The binder covered a surface of the addiction module antitoxin RelB, from the Parcubacteria group, that combined an exposed loop, a patch of arginines and a helix near the C-terminus. The binder itself was a helical minibinder of 85 residues.

Target sequence: MFEITYHKKIVDDISIISSSHKNAIKKAIEEKLTNSPDFFGKPLQFSLAGLRSLRVGDYRIIFQLKKKEVFIILIAHRSVVYTLVNKRI

Starting binder: NMTLEEVLEKIKTMSEDEKNALRKIAKKYYKAALKLARKTDDKKELKKYRNILNAVEMIAAQLDDKDLDVAADDAVSEVRKKLKQ

Computed backbone of the complex, before any changes:
């Protein structure tokens, strides 16, 4: 089982997301990333190597997988997520 | 020769015609890579096709092409399952 920790700016990320989408994102983190983050989180490549992405509808959860820890870096709409993560890392 | 990161950045300033051309190219790569991934069990080839499909997913996401994004993401999952056999 993995501990979930959050980047300090995640509160800002989710503040603009509807309650229904927030609930879906929360459930995906709790159900998929707590138990099997290596299976559900797809490795990213190139400048984003070492990070993983989980799809929840039109949103993406970008995280770093460490020993028994999932560090959530960014939650954003798919159309902007890969640009925004470059600026946050 | 542009890296994937350079392509993603350039999308920000592409015209709609340029974006449409890129969507067509990305869709061709999606179809070819998935077809080839389904025909092989060689793990080295599967990793190559997974990487291509992953790049297509990232490009489709940046282009806000929902249908191709979802299709490429599902294809990446299919190839990853095959790699774990």
């Amino acid at each position: 089982m993995f501990e979930i920790t959050y980047h300090k700016k995640i509160v800002d990320d989710i503040s603009i997301i509807s309650s229904s989408h927030k609930n879906a994102i929360k459930k995906a983190i709790e159900e998929k990333l707590t138990n099997s983050p290596d299976f559900f989180g797809k490795p990213l490549q190139f400048s984003l190597a070492g990070l993983r992405s989980l799809r929840v509808g039109d949103y993406r959860i970008i995280f770093q997988l460490k020993k028994k820890e999932v560090f959530i870096i960014l939650i954003a709409h798919r159309s902007v997520v890969y640009t925004l993560v470059n600026k946050r890392i | 020769n542009m890296t994937l990161e350079e392509v993603l950045e350039k999308i920000k300033t592409m015209s709609e015609d340029e974006k449409n051309a890129l969507r067509k190219i990305a869709k061709k790569y999606y179809k070819a890579a998935l077809k080839l991934a389904r025909k092989t069990d060689d793990k080295k080839e599967l990793k190559k096709y997974r990487n291509i499909l992953n790049a297509v997913e990232m490009i489709a996401a940046q282009l806000d092409d929902k249908d191709l994004d979802v299709a490429a993401d599902d294809a990446v999952s299919e190839v990853r399952k095959k790699l774990k056999q």

Every structure and outcome here is a computed view of the interface, and none was measured in a laboratory. Each design applied a few swaps to the best binder so far, called the baseline, and was compared with it.

## Design 1

The swaps E57D in helix 3 and V76D in helix 4 were together predicted to improve binding. E57 had formed a salt bridge with target R60 and a hydrogen bond with target Y82, whereas the shorter D57 paired with target K42. D76 lay against that same lysine, as the valine had. Gathering acids around K42 may have helped, although neither swap was tested alone. Both were carried into the new baseline.

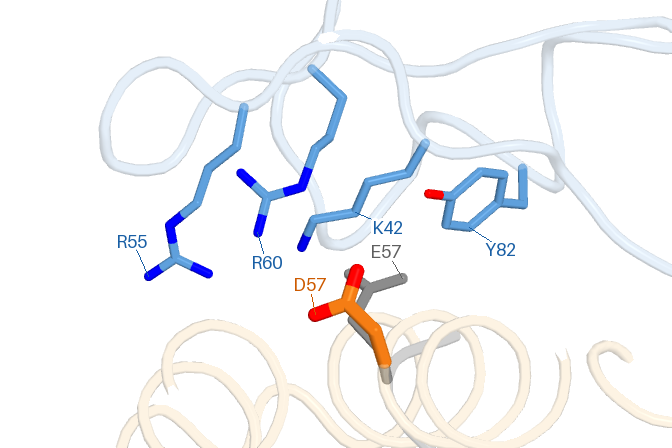
E57D is shown with target K42, R55, R60 and Y82, with the old side chain in gray, the new one in orange and target residues in blue. Dashes in these pictures mark polar contacts in a single prediction; some don't hold up in repeat predictions, and the text doesn't count them.

## Design 2

For T3N, E5L, R50V and D64H, the predicted effect was strongly negative, and the binder could not be placed reliably. T3 had only grazed target S47, and R50 had sat near the like charge of target R52. The likelier costs were the hydrogen bond from E5 to target S47, which leucine cannot make, and the salt bridge from D64 to target R78. The baseline stood.

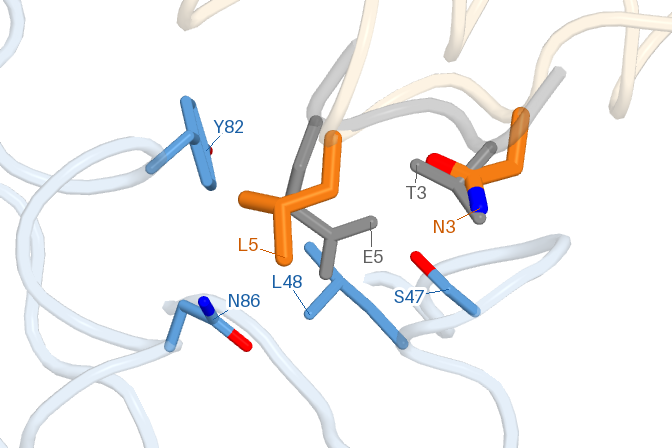
E5L and T3N are shown with target S47, L48, Y82 and N86.

## Design 3

K66R and R80A, both in helix 4, were predicted to be deleterious and were not kept. K66 had paired with target D58, and R80 had rested on target F39. Arginine preserved the charge at 66, while alanine removed most of the side chain at 80. Lost cover for F39 was thus a plausible cause, though no dependable binding arrangement emerged to confirm it.

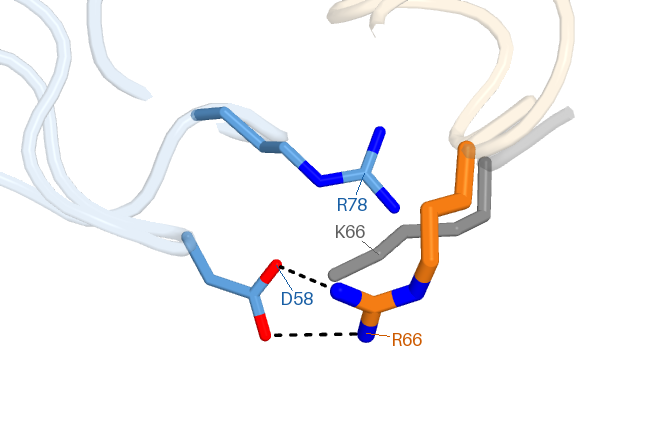
K66R is shown with target D58 and R78.

## Design 4

Predicted binding was much weaker with A61I and D76G, which were discarded. A61 had fitted against target R78, and D76 against target K42. The complex became uncertain, perhaps because branched isoleucine crowded a close contact, or because glycine removed an acid and loosened helix 4.

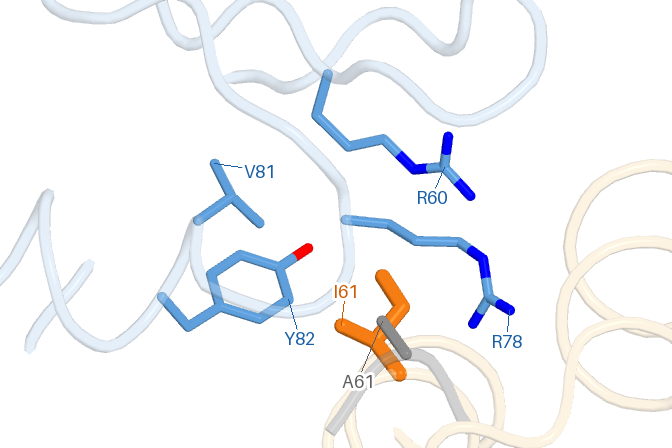
A61I is shown with target R60, R78, V81 and Y82.

## Design 5

T3V and D73E were predicted to be neutral. Valine brushed target S47 just as threonine had. In helix 4, E73 retained the salt bridge to target K42 and still leaned on target R55, but lost the salt bridge to that arginine. The site apparently tolerated either length of acid. With nothing gained, the baseline stayed.

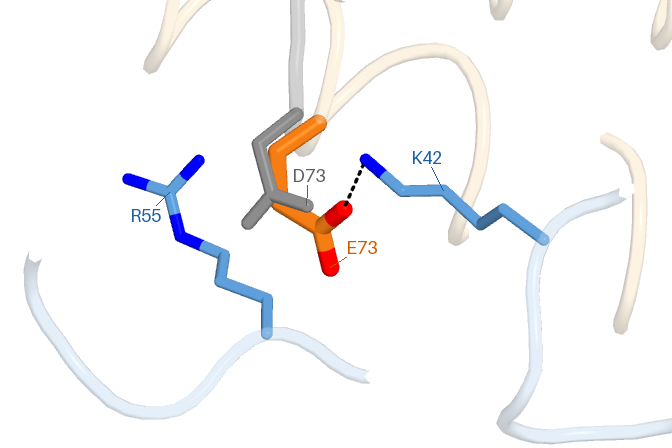
D73E is shown with target K42 and R55.

## Design 6

Combining N54A with D69A was predicted to impair binding severely. N54, in helix 3, had lain against target K42 and hydrogen-bonded to the backbone of target P43. D69, in helix 4, had formed salt bridges with target R55 and R60. An alanine side chain can supply neither polar interaction, which probably explained why no convincing complex was found. Both swaps were dropped.

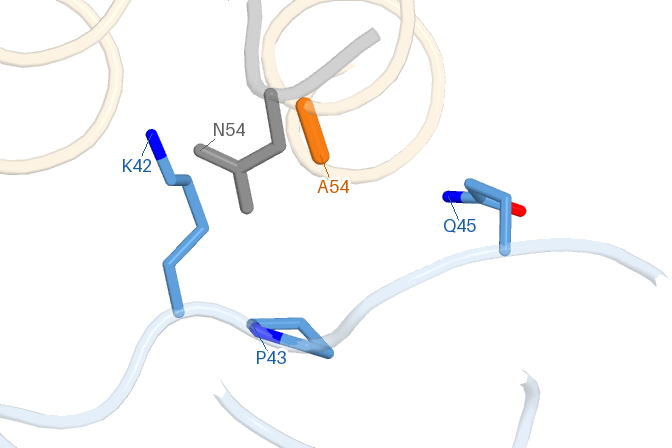
N54A is shown with target K42, P43 and Q45.

## Design 7

N51G and A60E, both in helix 3, had a strongly negative predicted effect and were set aside. N51 had touched and hydrogen-bonded to target Q45, while A60 had scarcely reached target R78. Glycine removed the side chain facing Q45 and may have weakened the helix. Any attraction between the new glutamate and R78 could not be judged, since the binder's position was unresolved.

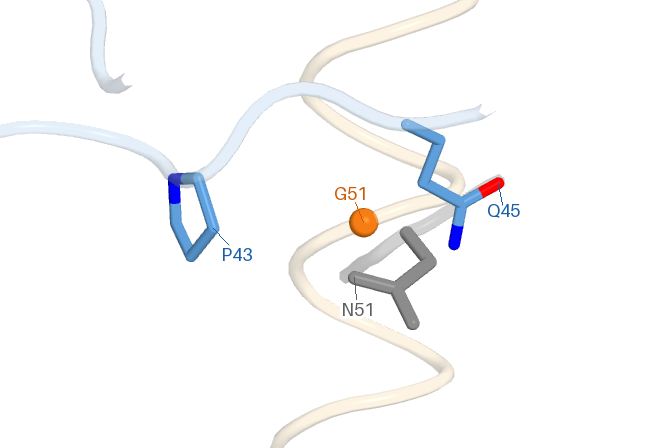
N51G is shown with target P43 and Q45.

## Design 8

With N51Y, A61E, D64K and R80F, predicted binding was far weaker. The original residues had met target Q45 (through N51), R78 (through A61 and D64) and F39 (through R80). Lysine at 64 replaced a salt-bridging acid with a charge that should repel R78, making it an obvious suspect. With several swaps and no trustworthy structure, however, the cause remained open. None was retained.

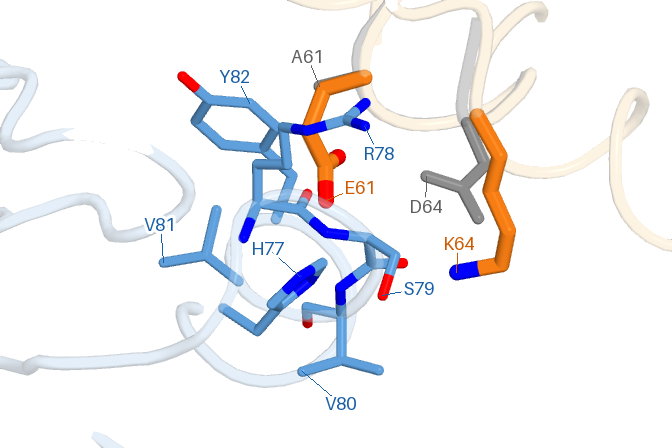
A61E and D64K are laid onto the earlier design's pose, with target H77, R78, S79, V80, V81 and Y82.

## Design 9

The helix 3 swaps R50K and D57Y were predicted to be highly deleterious, and the binder had no well-defined placement. Lysine conserved the positive charge near target R52. Tyrosine was the more drastic change, putting a large neutral ring where D57 had paired with target K42. This suggested that position 57 suited an acid, and the baseline kept its aspartate.

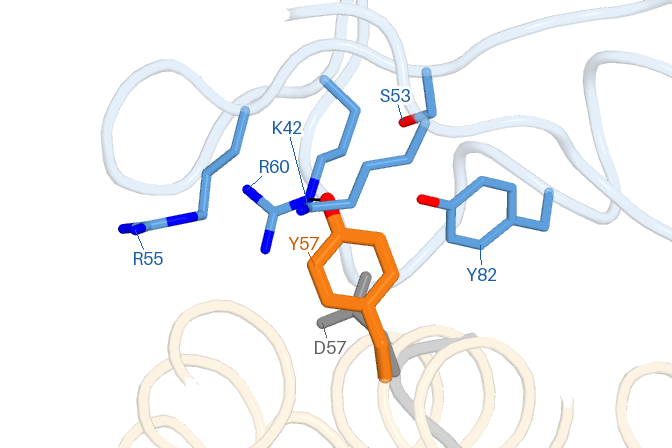
D57Y is shown with target K42, S53, R55, R60 and Y82.

## Design 10

N54D with R80V was predicted to weaken binding greatly, so neither was adopted. Aspartate resembles asparagine in shape but lacks the amide NH₂, the likely donor to the backbone of target P43. Valine offered much less reach than R80 toward target F39. Either loss could have mattered, and the modelled complex was too uncertain to distinguish them.

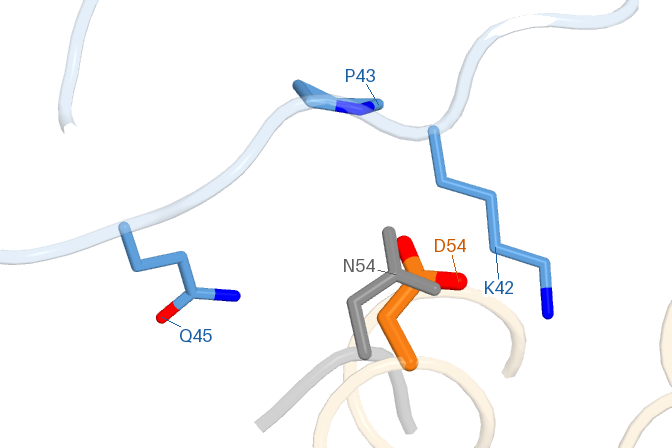
N54D is shown with target K42, P43 and Q45.

## Design 11

The predicted effect of A61R, Q62V, D65E and V70I was sharply negative, and all were abandoned. Q62 had made only glancing contact with target S79 and T83, as had D65 with target R78 and V70 with target R55. A61 had sat directly against R78, where another arginine would add both bulk and repulsion. That explanation remained an inference, as no reliable structure resulted.

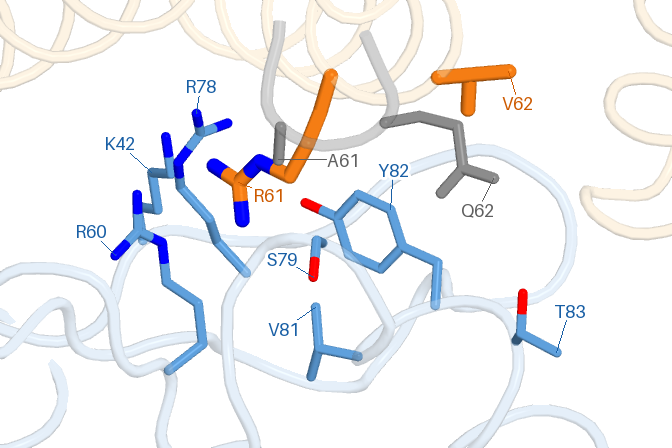
A61R and Q62V are shown with target K42, R60, R78, S79, V81, Y82 and T83.

## Design 12

A61Y and D69Q were predicted to impair binding heavily and left the binder's location in doubt. Tyrosine put a ring in the alanine's place beside target R78, and glutamine removed the charge that had engaged target R55 and R60. Crowding, lost attraction or both could have been responsible. The baseline was unchanged.

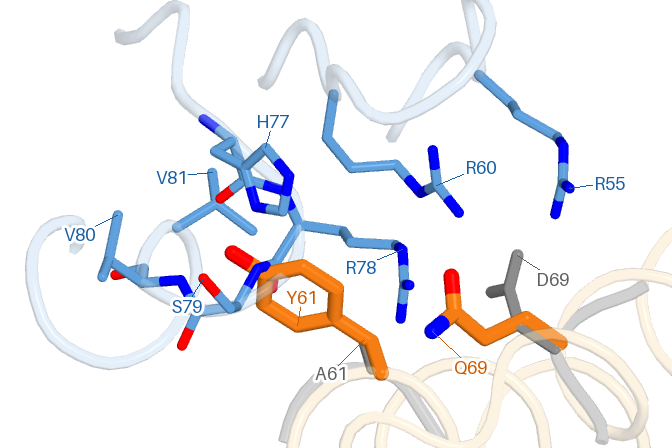
A61Y and D69Q are laid onto the earlier design's pose, with target R55, R60, H77, R78, S79, V80 and V81.

## Design 13

Together, E5Q, K12R, R50Q and K84Y were predicted to be highly beneficial. In helix 1, Q5 hydrogen-bonded to target N86 where E5 had bonded to target S47. R12 made no lasting contact, whereas K12 had skimmed target T83. Q50 removed a positive charge near target R52 and lightly touched target P43.

At the end of helix 4, Y84 lay on target F39, as the lysine had, and added a hydrogen bond to the backbone of target D38. Tyrosine suits such a site because it joins an aromatic face to a hydroxyl group. Nearby, binder R80 gained a hydrogen bond to the backbone of F39, and binder T3 and V7 settled against target S47 and F46, respectively. The credit belonged to the whole set, which became the baseline.

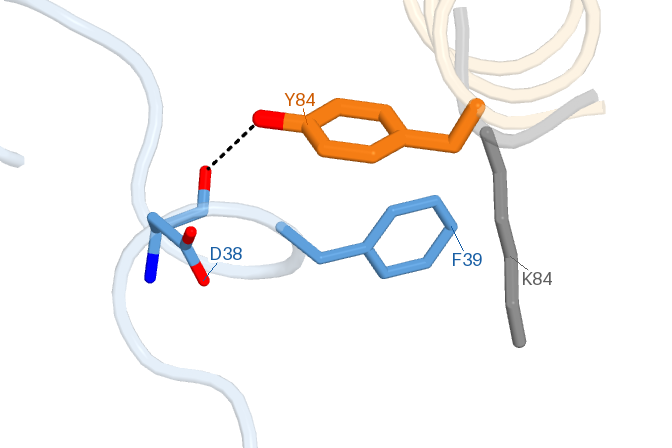
K84Y is shown with target D38 and F39.

## Design 14

Predicted binding was stronger with Q50R and N51D in helix 3. The restored arginine lay more fully against target P43 than glutamine had. D51 stayed against target Q45 but lacked the asparagine's hydrogen bond. Elsewhere, binder M58 gained contact with target L48 and binder D69 with target R78, while helix 1 lost some contacts with target F46 and S47. This mixed exchange did not clearly explain the gain. Both swaps were carried forward.

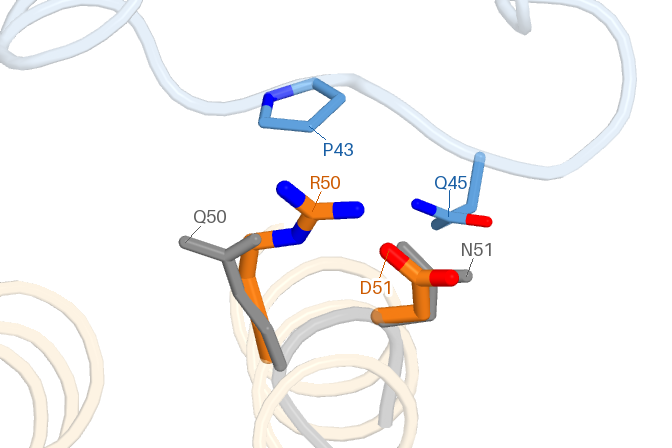
N51D and Q50R are shown with target P43 and Q45.

## Design 15

R12Y, R50Q, D51G and M58L were predicted to be strongly deleterious and were not kept. Y12 traded the hydrogen bond that R12 had by then formed with target T83 for one to the backbone of target S79. Q50 left target P43, and G51 only grazed target Q45 and F46.

The most extensive change was at 58, in helix 3. Methionine had nestled among target L44, Q45, F46, L48 and Y82, but leucine retained only Y82. Binder L4 and I59 also lost contact with target L48 and F46, respectively. A long, flexible side chain seemed to fill this largely hydrophobic site better than a branched one.

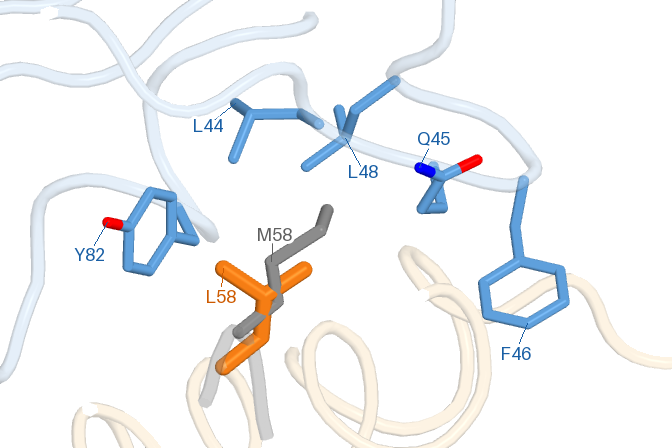
M58L is shown with target L44, Q45, F46, L48 and Y82.

## Design 16

For Q5E and L8E in helix 1, the predicted effect was strongly negative. Q5 had rested on target N86 and hydrogen-bonded to the backbone of target Y82, whereas E5 hardly reached N86. L8 had lain against Y82, and E8 instead formed hydrogen bonds with target T83. The salt bridge from binder D57 to target K42 also disappeared. The new polar bonds apparently did not repay these losses, and the baseline stood.

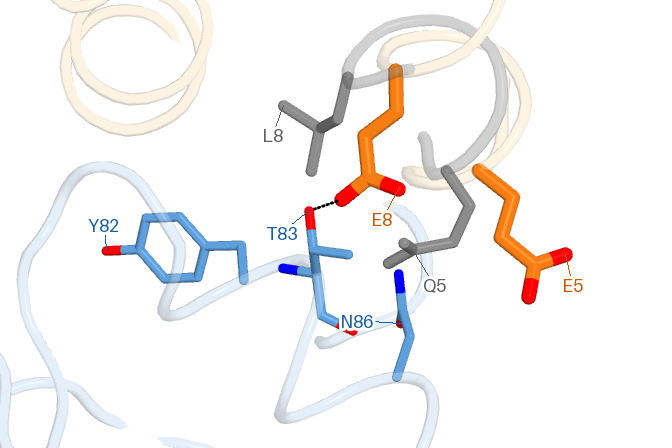
L8E and Q5E are shown with target Y82, T83 and N86.

## Design 17

L8A paired with M58F was predicted to bind far more weakly and gave no credible complex. Both original residues had contacted target Y82. Alanine probably fell short of that ring, while rigid phenylalanine may not have fitted among target L44, F46 and L48 as methionine had. The baseline kept L8 and M58.

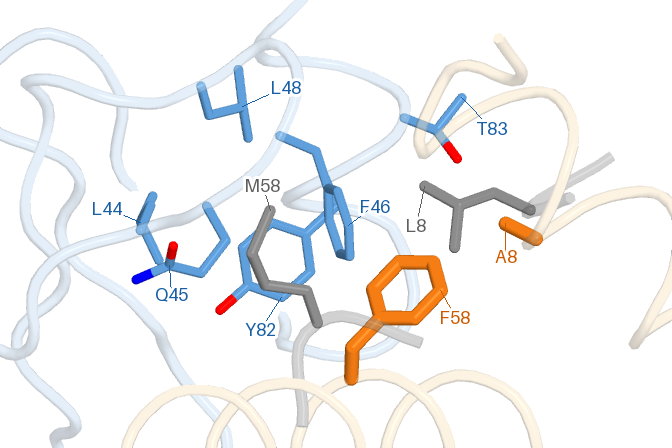
M58F and L8A are shown with target L44, Q45, F46, L48, Y82 and T83.

## Design 18

Q5K and Y84M were predicted to impair binding markedly and were discarded. Lysine replaced the neutral amide that had met target Y82 and N86. Methionine might still have covered target F39, but had no hydroxyl for the backbone of target D38. Disturbing both ends of the binder may have been why it found no secure position.

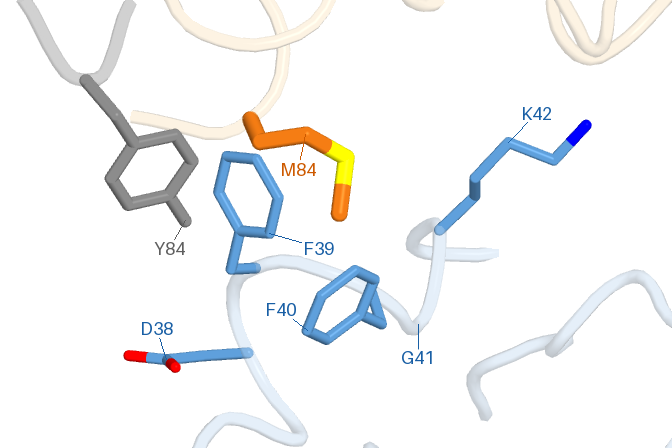
Y84M is laid onto the earlier design's pose, with target D38, F39, F40, G41 and K42.

## Design 19

With D51N and D69N, predicted binding was much weaker. N51 regained its hydrogen bond to target Q45. D69 had formed salt bridges with target R55, R60 and R78, but N69 managed only a hydrogen bond to R78. The contacts of binder D57 with target K42 and binder M58 with target L48 were also lost. Because asparagine nearly matches aspartate in shape, the missing charge at 69 was the likeliest cause, though reversing the earlier swap at 51 may have contributed. Neither swap was kept.

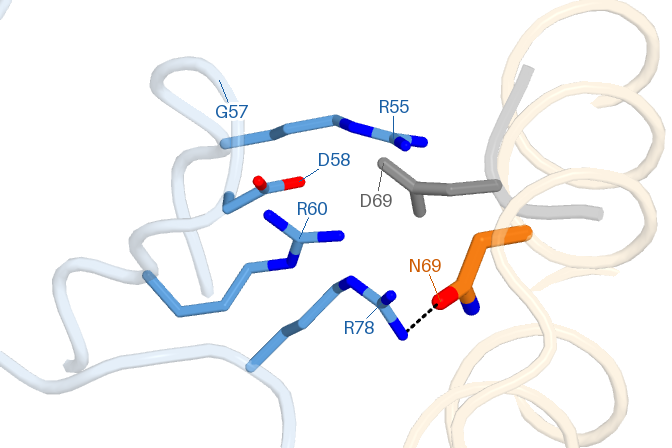
D69N is shown with target R55, G57, D58, R60 and R78.

## What the predictions favored

Design 14 was the best overall, with a confidently modelled interface and far stronger predicted binding than the starting binder. It differed from the start by E5Q, K12R, N51D, E57D, V76D and K84Y.

Final binder: NMTLQEVLEKIRTMSEDEKNALRKIAKKYYKAALKLARKTDDKKELKKYRDILNAVDMIAAQLDDKDLDVAADDADSEVRKKLYQ

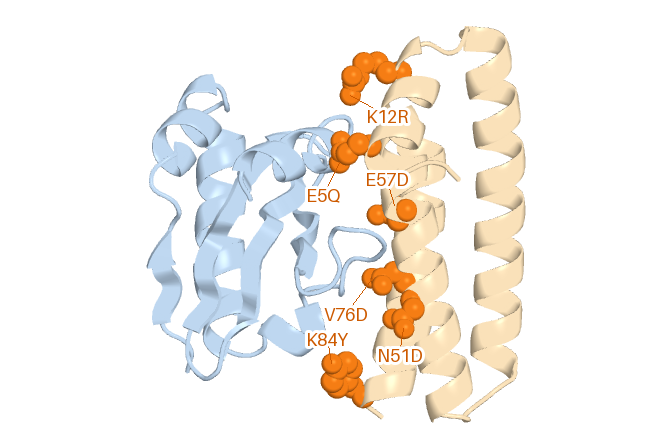
The whole final complex is shown with the target in pale blue, the binder in pale orange and the side chains that differ from the start as orange spheres.

Most swaps were tested in groups, so preferences at single positions remained inferences. The predictions favored acids facing the target's basic residues: binder D69 among target R55, R60 and R78, D57 beside target K42, D64 beside target R78, and either acid at 73 near target R55. They also favored a flexible methionine at binder position 58, supported by binder L4, L8 and I59, over the patch formed by target F46, L48 and Y82.

Around this center, the favored binder had amides at 5 and 54 to bond with the target backbone at Y82 and P43, and a small alanine at 61 against target R78. Binder R50 and D51 lay against target P43 and Q45, while binder R80 and Y84 covered target F39, with the tyrosine also bonding to the backbone of target D38.

The changes to avoid, on these predictions, were removing the negative charge at binder positions 57, 64 or 69, enlarging 61, putting a branched or aromatic residue at 58, shortening or charging L8, placing glycine in the contacting helices, and giving up the hydrogen-bonding groups at 5, 54 and 84.